# Mutating an antibody Fv against a STAS domain-containing protein

The target is a STAS domain-containing protein from Streptomycetaceae.

Target sequence: MGTGDTDLATGSAADAGVRIAVAAAFDGALVCTVEGDLDLDGARAVRPDLEAALDAAATDLCVDLSGVGFCDSSGLNLLLRLRTRAQARGVRLVLSSLPPQMRRLLDMTGADTVFAVLGSAAEFRAGGSGRRP

Starting Fv, with heavy and light chains each numbered sequentially: VH: DVQLQESGPSLVKPSQTLSLTCSVTGDSNSNIRWSWIRKFPGNRLEYMGFVFLSIYSDYNPSLKSRISITRDTSKNQYYLDLNSVTTEDTATYYCANNRFDYWGQGTLVTVSA VL: DIVLTQSPATLSVTPGNSVSLSCRASQSALDDLHWYQQKSHESPRLLIKYATTLVSGIPSRFSGSGSGTDFTLSINSVETEDFGMYFCQQTYDQPDTFGGGTKLEIK

All structures and binding outcomes here come from computational prediction, not from measurement.

## Step 1: heavy I32Y / light Y50D

Heavy I32 rests against target G11, S12, A13 and D49, and light Y50 against target R44. What happens when they become tyrosine and aspartate?

Result: The pair is predicted to strongly destabilize the complex, so the starting design remains the running best. Heavy Y32 hydrogen-bonds to the target backbone at G11, S12 and I20, but heavy N29 and N31 lose backbone bonds to target S12. Light D50 still touches target R44. The bulky ring may displace its loop, though either mutation could be responsible.

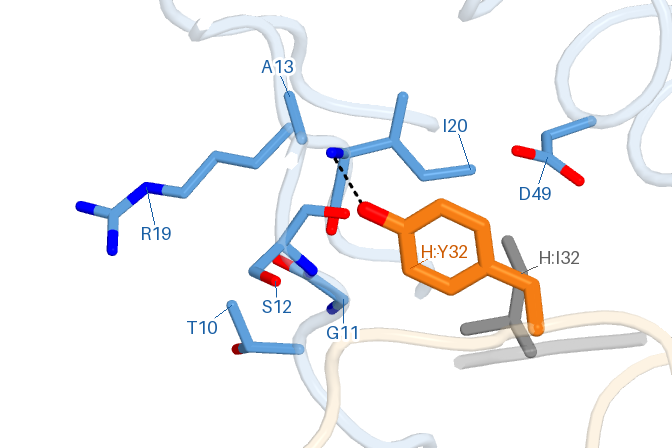
Heavy I32Y near target G11, S12, I20 and D49, with the old side chain gray, the new one orange and target residues blue. The close-ups each come from a single predicted structure, whose polar contacts are dashed; some don't hold up in repeat predictions, and the text doesn't count them.

## Step 2: light Y50E/Q94Y

Light Y50 leans on target R44, while light Q94 only grazes target D55 and R85. How do glutamate and tyrosine fare here?

Result: Predicted affinity decreases. Light E50 forms salt bridges with target R44 and R47, and light Y94 meets target R89. However, the pose shifts and CDR-H1 loses backbone bonds to target S12, suggesting that the new charge pairs come at the expense of fit elsewhere.

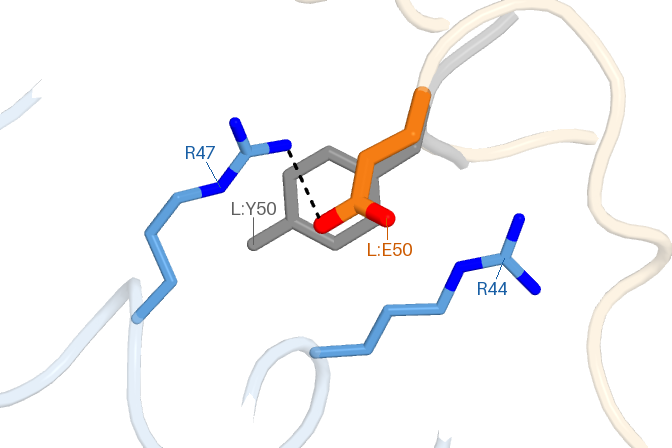
Light Y50E with target R44 and R47, the old binder superimposed on the new pose.

## Step 3: heavy N31F/F52M

Heavy N31 bonds backbone to backbone with target S12, and heavy F52 covers target V22, A52, A53 and A56. What follows from phenylalanine at 31 and methionine at 52?

Result: The combination is computed to be highly unfavorable. Heavy F31 keeps the backbone bond, but heavy M52 reaches only target A52 and A53, and neighboring packing loosens. A flexible chain probably covers this nonpolar patch less well than a ring, although its effect is not isolated.

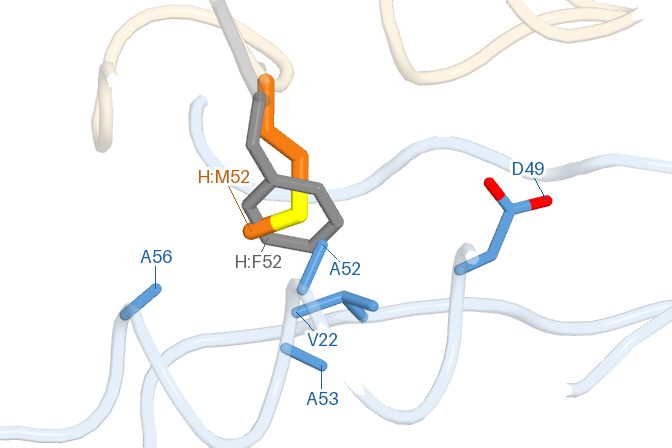
Heavy F52M with target V22, D49, A52, A53 and A56.

## Step 4: light Y92E

Light Y92 lies against target R81 and hydrogen-bonds to it. How does glutamate compare?

Result: The mutation is predicted to be neutral and is not kept. A salt bridge to target R81 replaces the tyrosine's contacts, and heavy N31 loses its backbone bond to target S12. The trade appears roughly even.

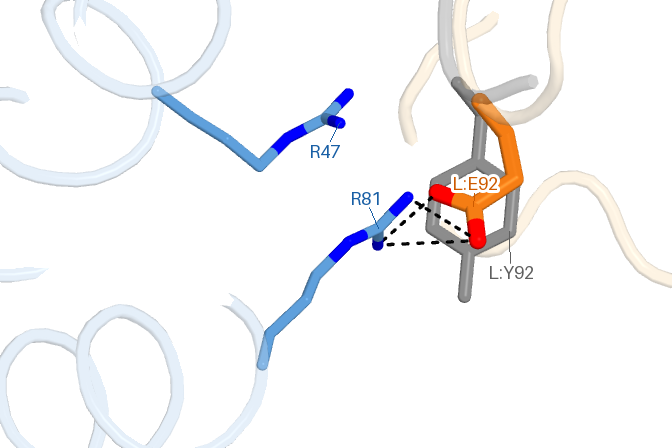
Light Y92E beside target R47 and R81.

## Step 5: heavy Y56V/R99T

Heavy Y56 contacts target D55 and A56. Heavy R99 pairs with target D15 and D49 and bonds to the backbone of target A45. What do the smaller valine and threonine do?

Result: Together they are predicted to be deleterious. The Fv adopts a different pose, with heavy V56 on target A56 and heavy T99 on target P48. Losing a positive charge between two aspartates is a plausible cause, as is losing the ring.

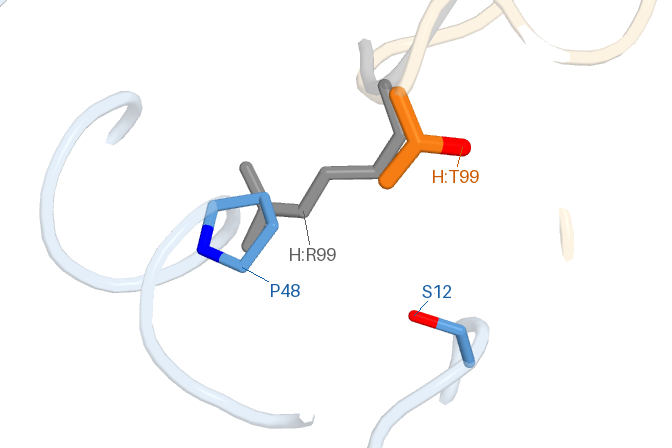
Heavy R99T with target S12 and P48, the old binder superimposed on the new pose.

## Step 6: light T91Q

The backbone of light T91 hydrogen-bonds to target R47. Does glutamine make a difference?

Result: Predicted affinity is essentially unchanged, and threonine stays. The bond persists, presumably because it does not rely on the side chain.

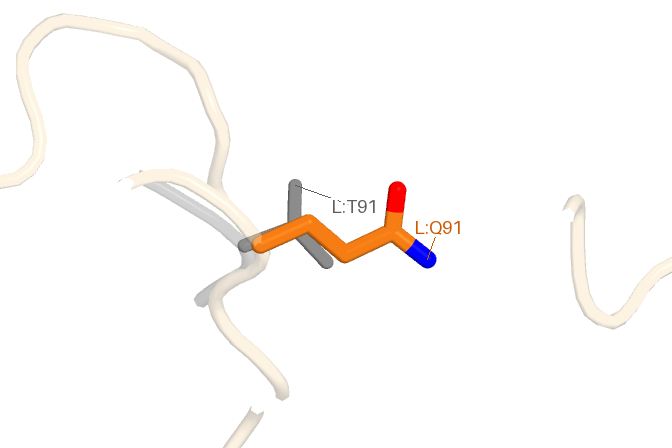
Light T91Q, with no target residue near enough to draw.

## Step 7: heavy F50A

Heavy F50, in CDR-H2, touches target A52. What if it is trimmed to alanine?

Result: Predicted affinity decreases sharply. No reliable pose emerges, so new contacts cannot be assigned. The ring may both fill space against the target helix and brace the neighboring binder loops.

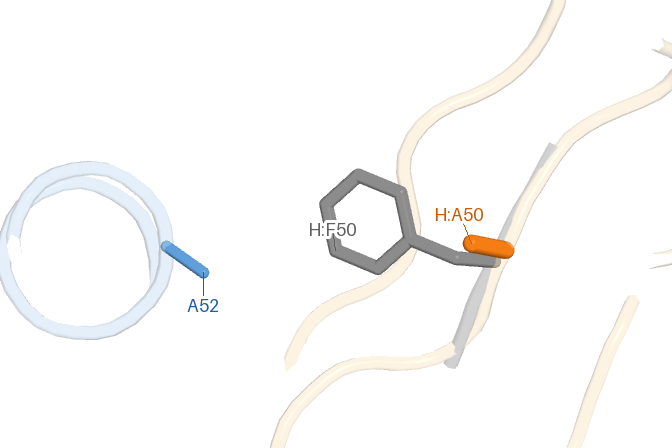
Heavy F50A with target A52, the variant superimposed on the earlier pose.

## Step 8: light D31S

Light D31 forms a salt bridge with target R44. How does an uncharged serine fare?

Result: The change is computed to be neutral and is not retained. Serine only brushes target R44, so the bridge seems dispensable, perhaps because water competes for both charges.

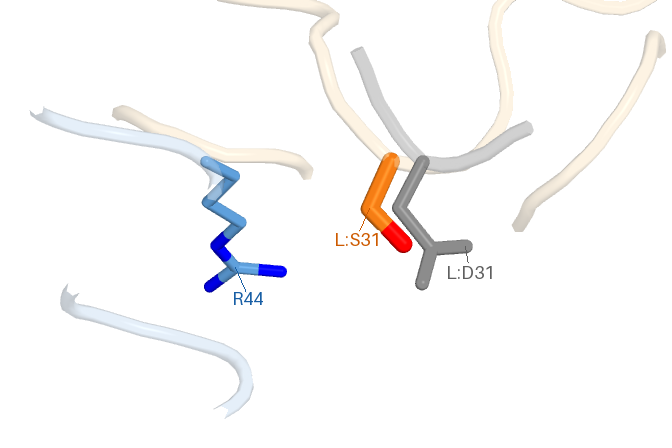
Light D31S beside target R44.

## Step 9: heavy I32L

Heavy I32 sits among target G11, S12, A13 and D49. What does its isomer leucine do?

Result: Leucine is predicted to stabilize the complex, and this design becomes the running best. It keeps those contacts and adds target V22. Branching farther from the backbone probably lets it reach this nonpolar strand residue without extra bulk.

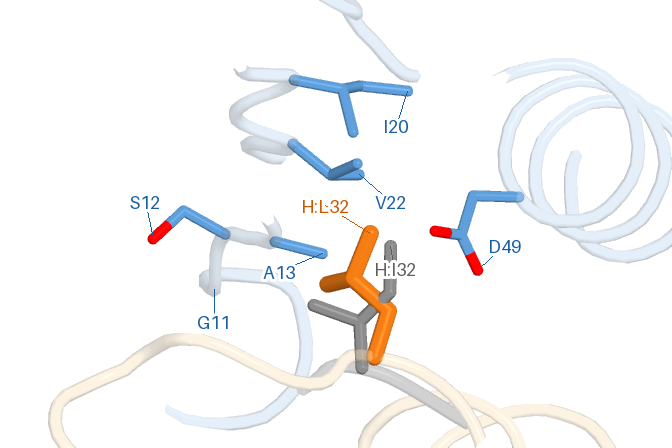
Heavy I32L among target G11, S12, A13, I20, V22 and D49.

## Step 10: heavy S30Y/N31Y

Heavy S30 skims target S12, A13 and A14, while heavy N31 shares a backbone bond with target S12. What if both become tyrosine?

Result: This pair is computed to be unfavorable. Neither ring makes firm contact, and heavy positions 29 and 31 lose hydrogen bonds to target S12. The rings may crowd the loop, but the lost bonds alone are an uncertain explanation, since one also disappears in the neutral step 4.

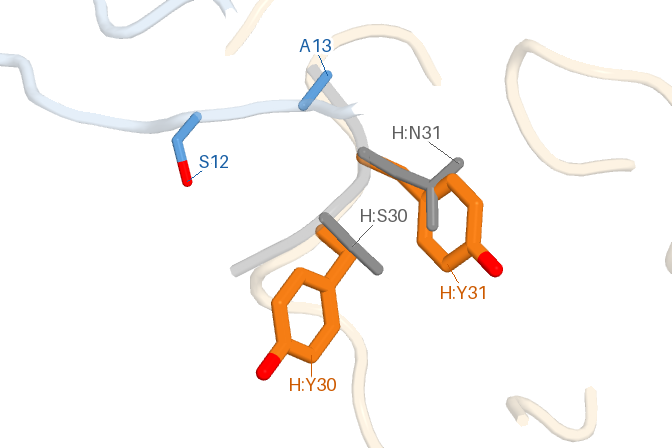
Heavy S30Y/N31Y near target S12 and A13.

## Step 11: heavy S54Q

Heavy S54 makes only glancing contact with target L8. Does a longer glutamine change anything?

Result: Predicted affinity holds about level, and serine stays. Glutamine finds no lasting partner, suggesting a peripheral position. Heavy N29 loses its contact with target G11 and its bond to the backbone of target S12 at no apparent cost.

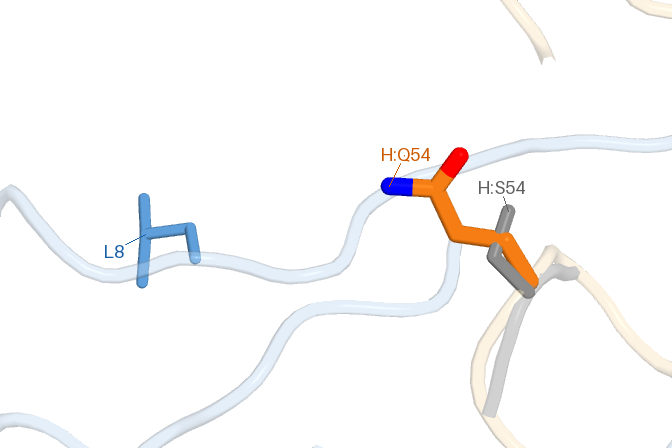
Heavy S54Q near target L8.

## Step 12: heavy I55Q

Heavy I55 nestles among target A9, L30 and A56. How does glutamine fare here?

Result: It is predicted to be strongly deleterious. Heavy Q55 has no steady target contact, and the Fv takes a different pose. These nonpolar side chains offer an amide no hydrogen bonds, so a hydrophobic anchor is probably lost.

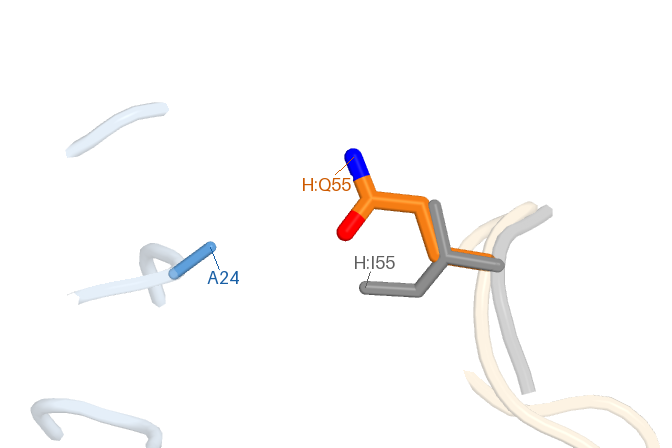
Heavy I55Q with target A24, the old binder superimposed on the new pose.

## Step 13: light Y92E/D96Y

Light Y92 contacts and hydrogen-bonds to target R81, whereas light D96 has no consistent target partner. What do glutamate at 92 and tyrosine at 96 do together?

Result: Predicted affinity increases, and both mutations join heavy I32L in the running best. Light E92 forms a salt bridge with target R81, and its backbone bonds to target R47 and R81. Light Y96 just grazes target P48, while heavy N29 loses contacts with target G11 and S12. Light Y92E alone is neutral in the starting design, so the gain may depend on replacing light D96, but that mutation is never tested alone.

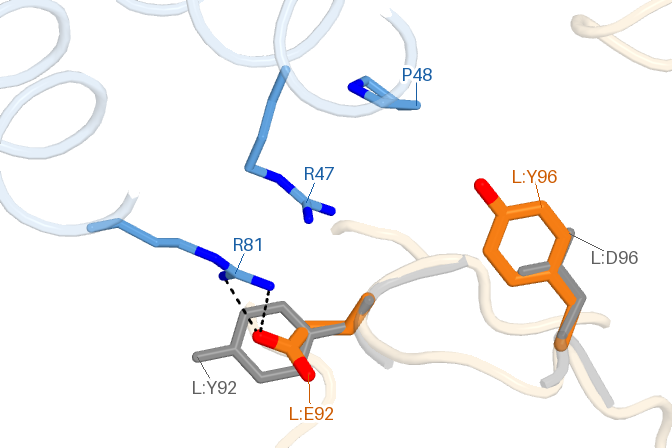
Light Y92E/D96Y with target R47, P48 and R81.

## Step 14: heavy L53F / light Y50S

Heavy L53 touches target A9 and V22. Light Y50 lies along target R44 and bonds to its backbone. What happens with phenylalanine and serine, respectively?

Result: Predicted affinity decreases steeply. Heavy F53 keeps only target A9, and heavy L32 slips from target S12, A13 and V22 toward T10. Light S50 still touches target R44 but lacks the hydrogen bond. Disturbed packing around target V22 may be the cause, though either mutation could contribute.

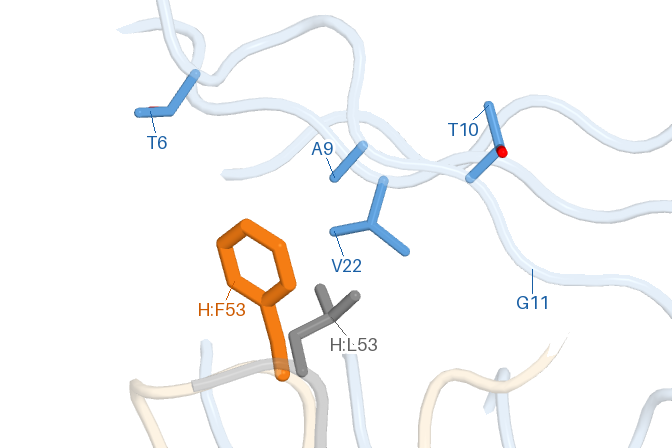
Heavy L53F near target A9, T10, G11 and V22.

## Step 15: heavy N31G/F52Y

Heavy N31 now only brushes target S12 and A13, and heavy F52 covers target V22, A52, A53 and A56. How do glycine at 31 and tyrosine at 52 compare?

Result: They are predicted to destabilize the complex greatly. Heavy G31 bonds to the target backbone at S12, and heavy Y52 at D49. Yet the ring leaves target V22 and A56, and heavy R33 and F50 lose target A52. The added hydrogen bonds apparently cannot make up for the lost packing.

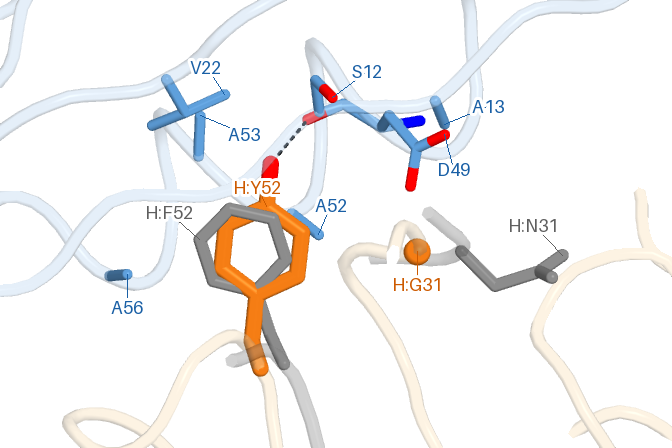
Heavy N31G/F52Y with target S12, V22, D49, A52, A53 and A56.

## Step 16: heavy L32V/F52Y

Heavy L32 touches target G11, S12, A13, V22 and D49, while heavy F52 spans target V22 and the helix alanines. What if they become valine and tyrosine?

Result: The mutations are computed to be unfavorable. Heavy Y52 keeps the ring's contacts this time and bonds to the backbone of target D49, but the shorter heavy V32 misses target V22. That loss fits the lesson of step 9, although the tyrosine may also carry a cost.

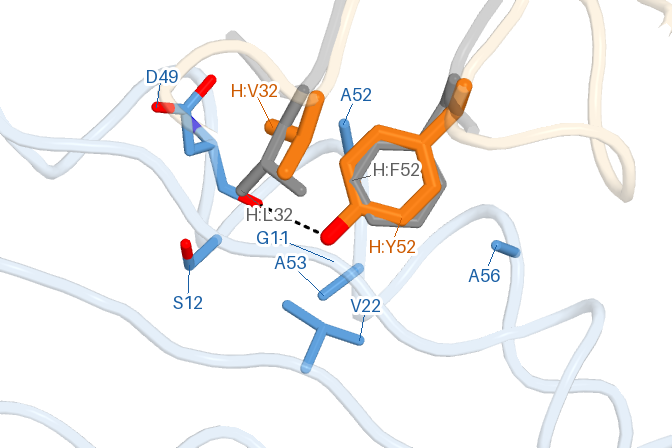
Heavy L32V/F52Y with target G11, S12, V22, D49, A52, A53 and A56.

## The final design: heavy I32L / light Y92E/D96Y

The overall best is the design from step 13. Its predicted affinity is far higher than that of the starting Fv, and its interface is modelled with confidence.

Final sequence: VH: DVQLQESGPSLVKPSQTLSLTCSVTGDSNSNLRWSWIRKFPGNRLEYMGFVFLSIYSDYNPSLKSRISITRDTSKNQYYLDLNSVTTEDTATYYCANNRFDYWGQGTLVTVSA VL: DIVLTQSPATLSVTPGNSVSLSCRASQSALDDLHWYQQKSHESPRLLIKYATTLVSGIPSRFSGSGSGTDFTLSINSVETEDFGMYFCQQTEDQPYTFGGGTKLEIK

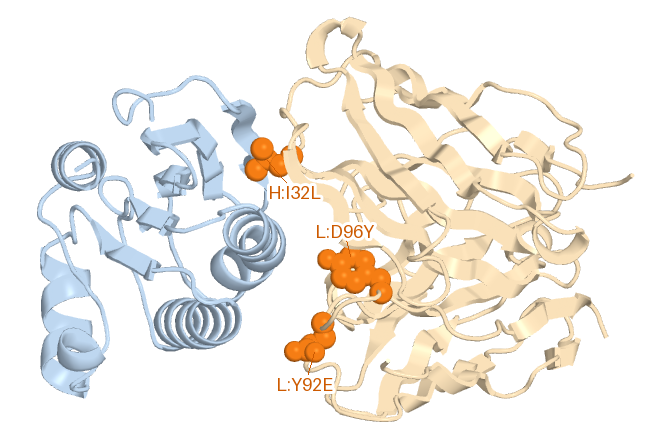
The final complex, with the target pale blue, the binder pale orange and the mutated side chains as orange spheres.

## What this target wants from a binder

The predictions favor closely fitted hydrophobic side chains over target A9, V22, L30, A52, A53 and A56. The heavy chain supplies them: leucine at 32 and 53, phenylalanine at 50 and 52, and isoleucine at 55. Single mutations support heavy positions 32, 50 and 55, while the evidence for 52 and 53 comes from pairs.

Around this core, the favored design pairs heavy R33 with target D49, and keeps heavy R99 against target D15 and heavy Y56 against target D55 and A56. The light chain meets target R44, R47 and R81 with the acidic D31, D32 and E92 and the ring of Y50. Light E92 is favored together with light Y96, whereas light 31, light 91 and heavy 54 each tolerate the substitution tried.

The predictions argue against removing the ring at heavy 50 or making heavy 55 polar and, less certainly, against adding aromatic bulk to CDR-H1. They also disfavor gaining salt bridges or hydrogen bonds at the price of the existing packing.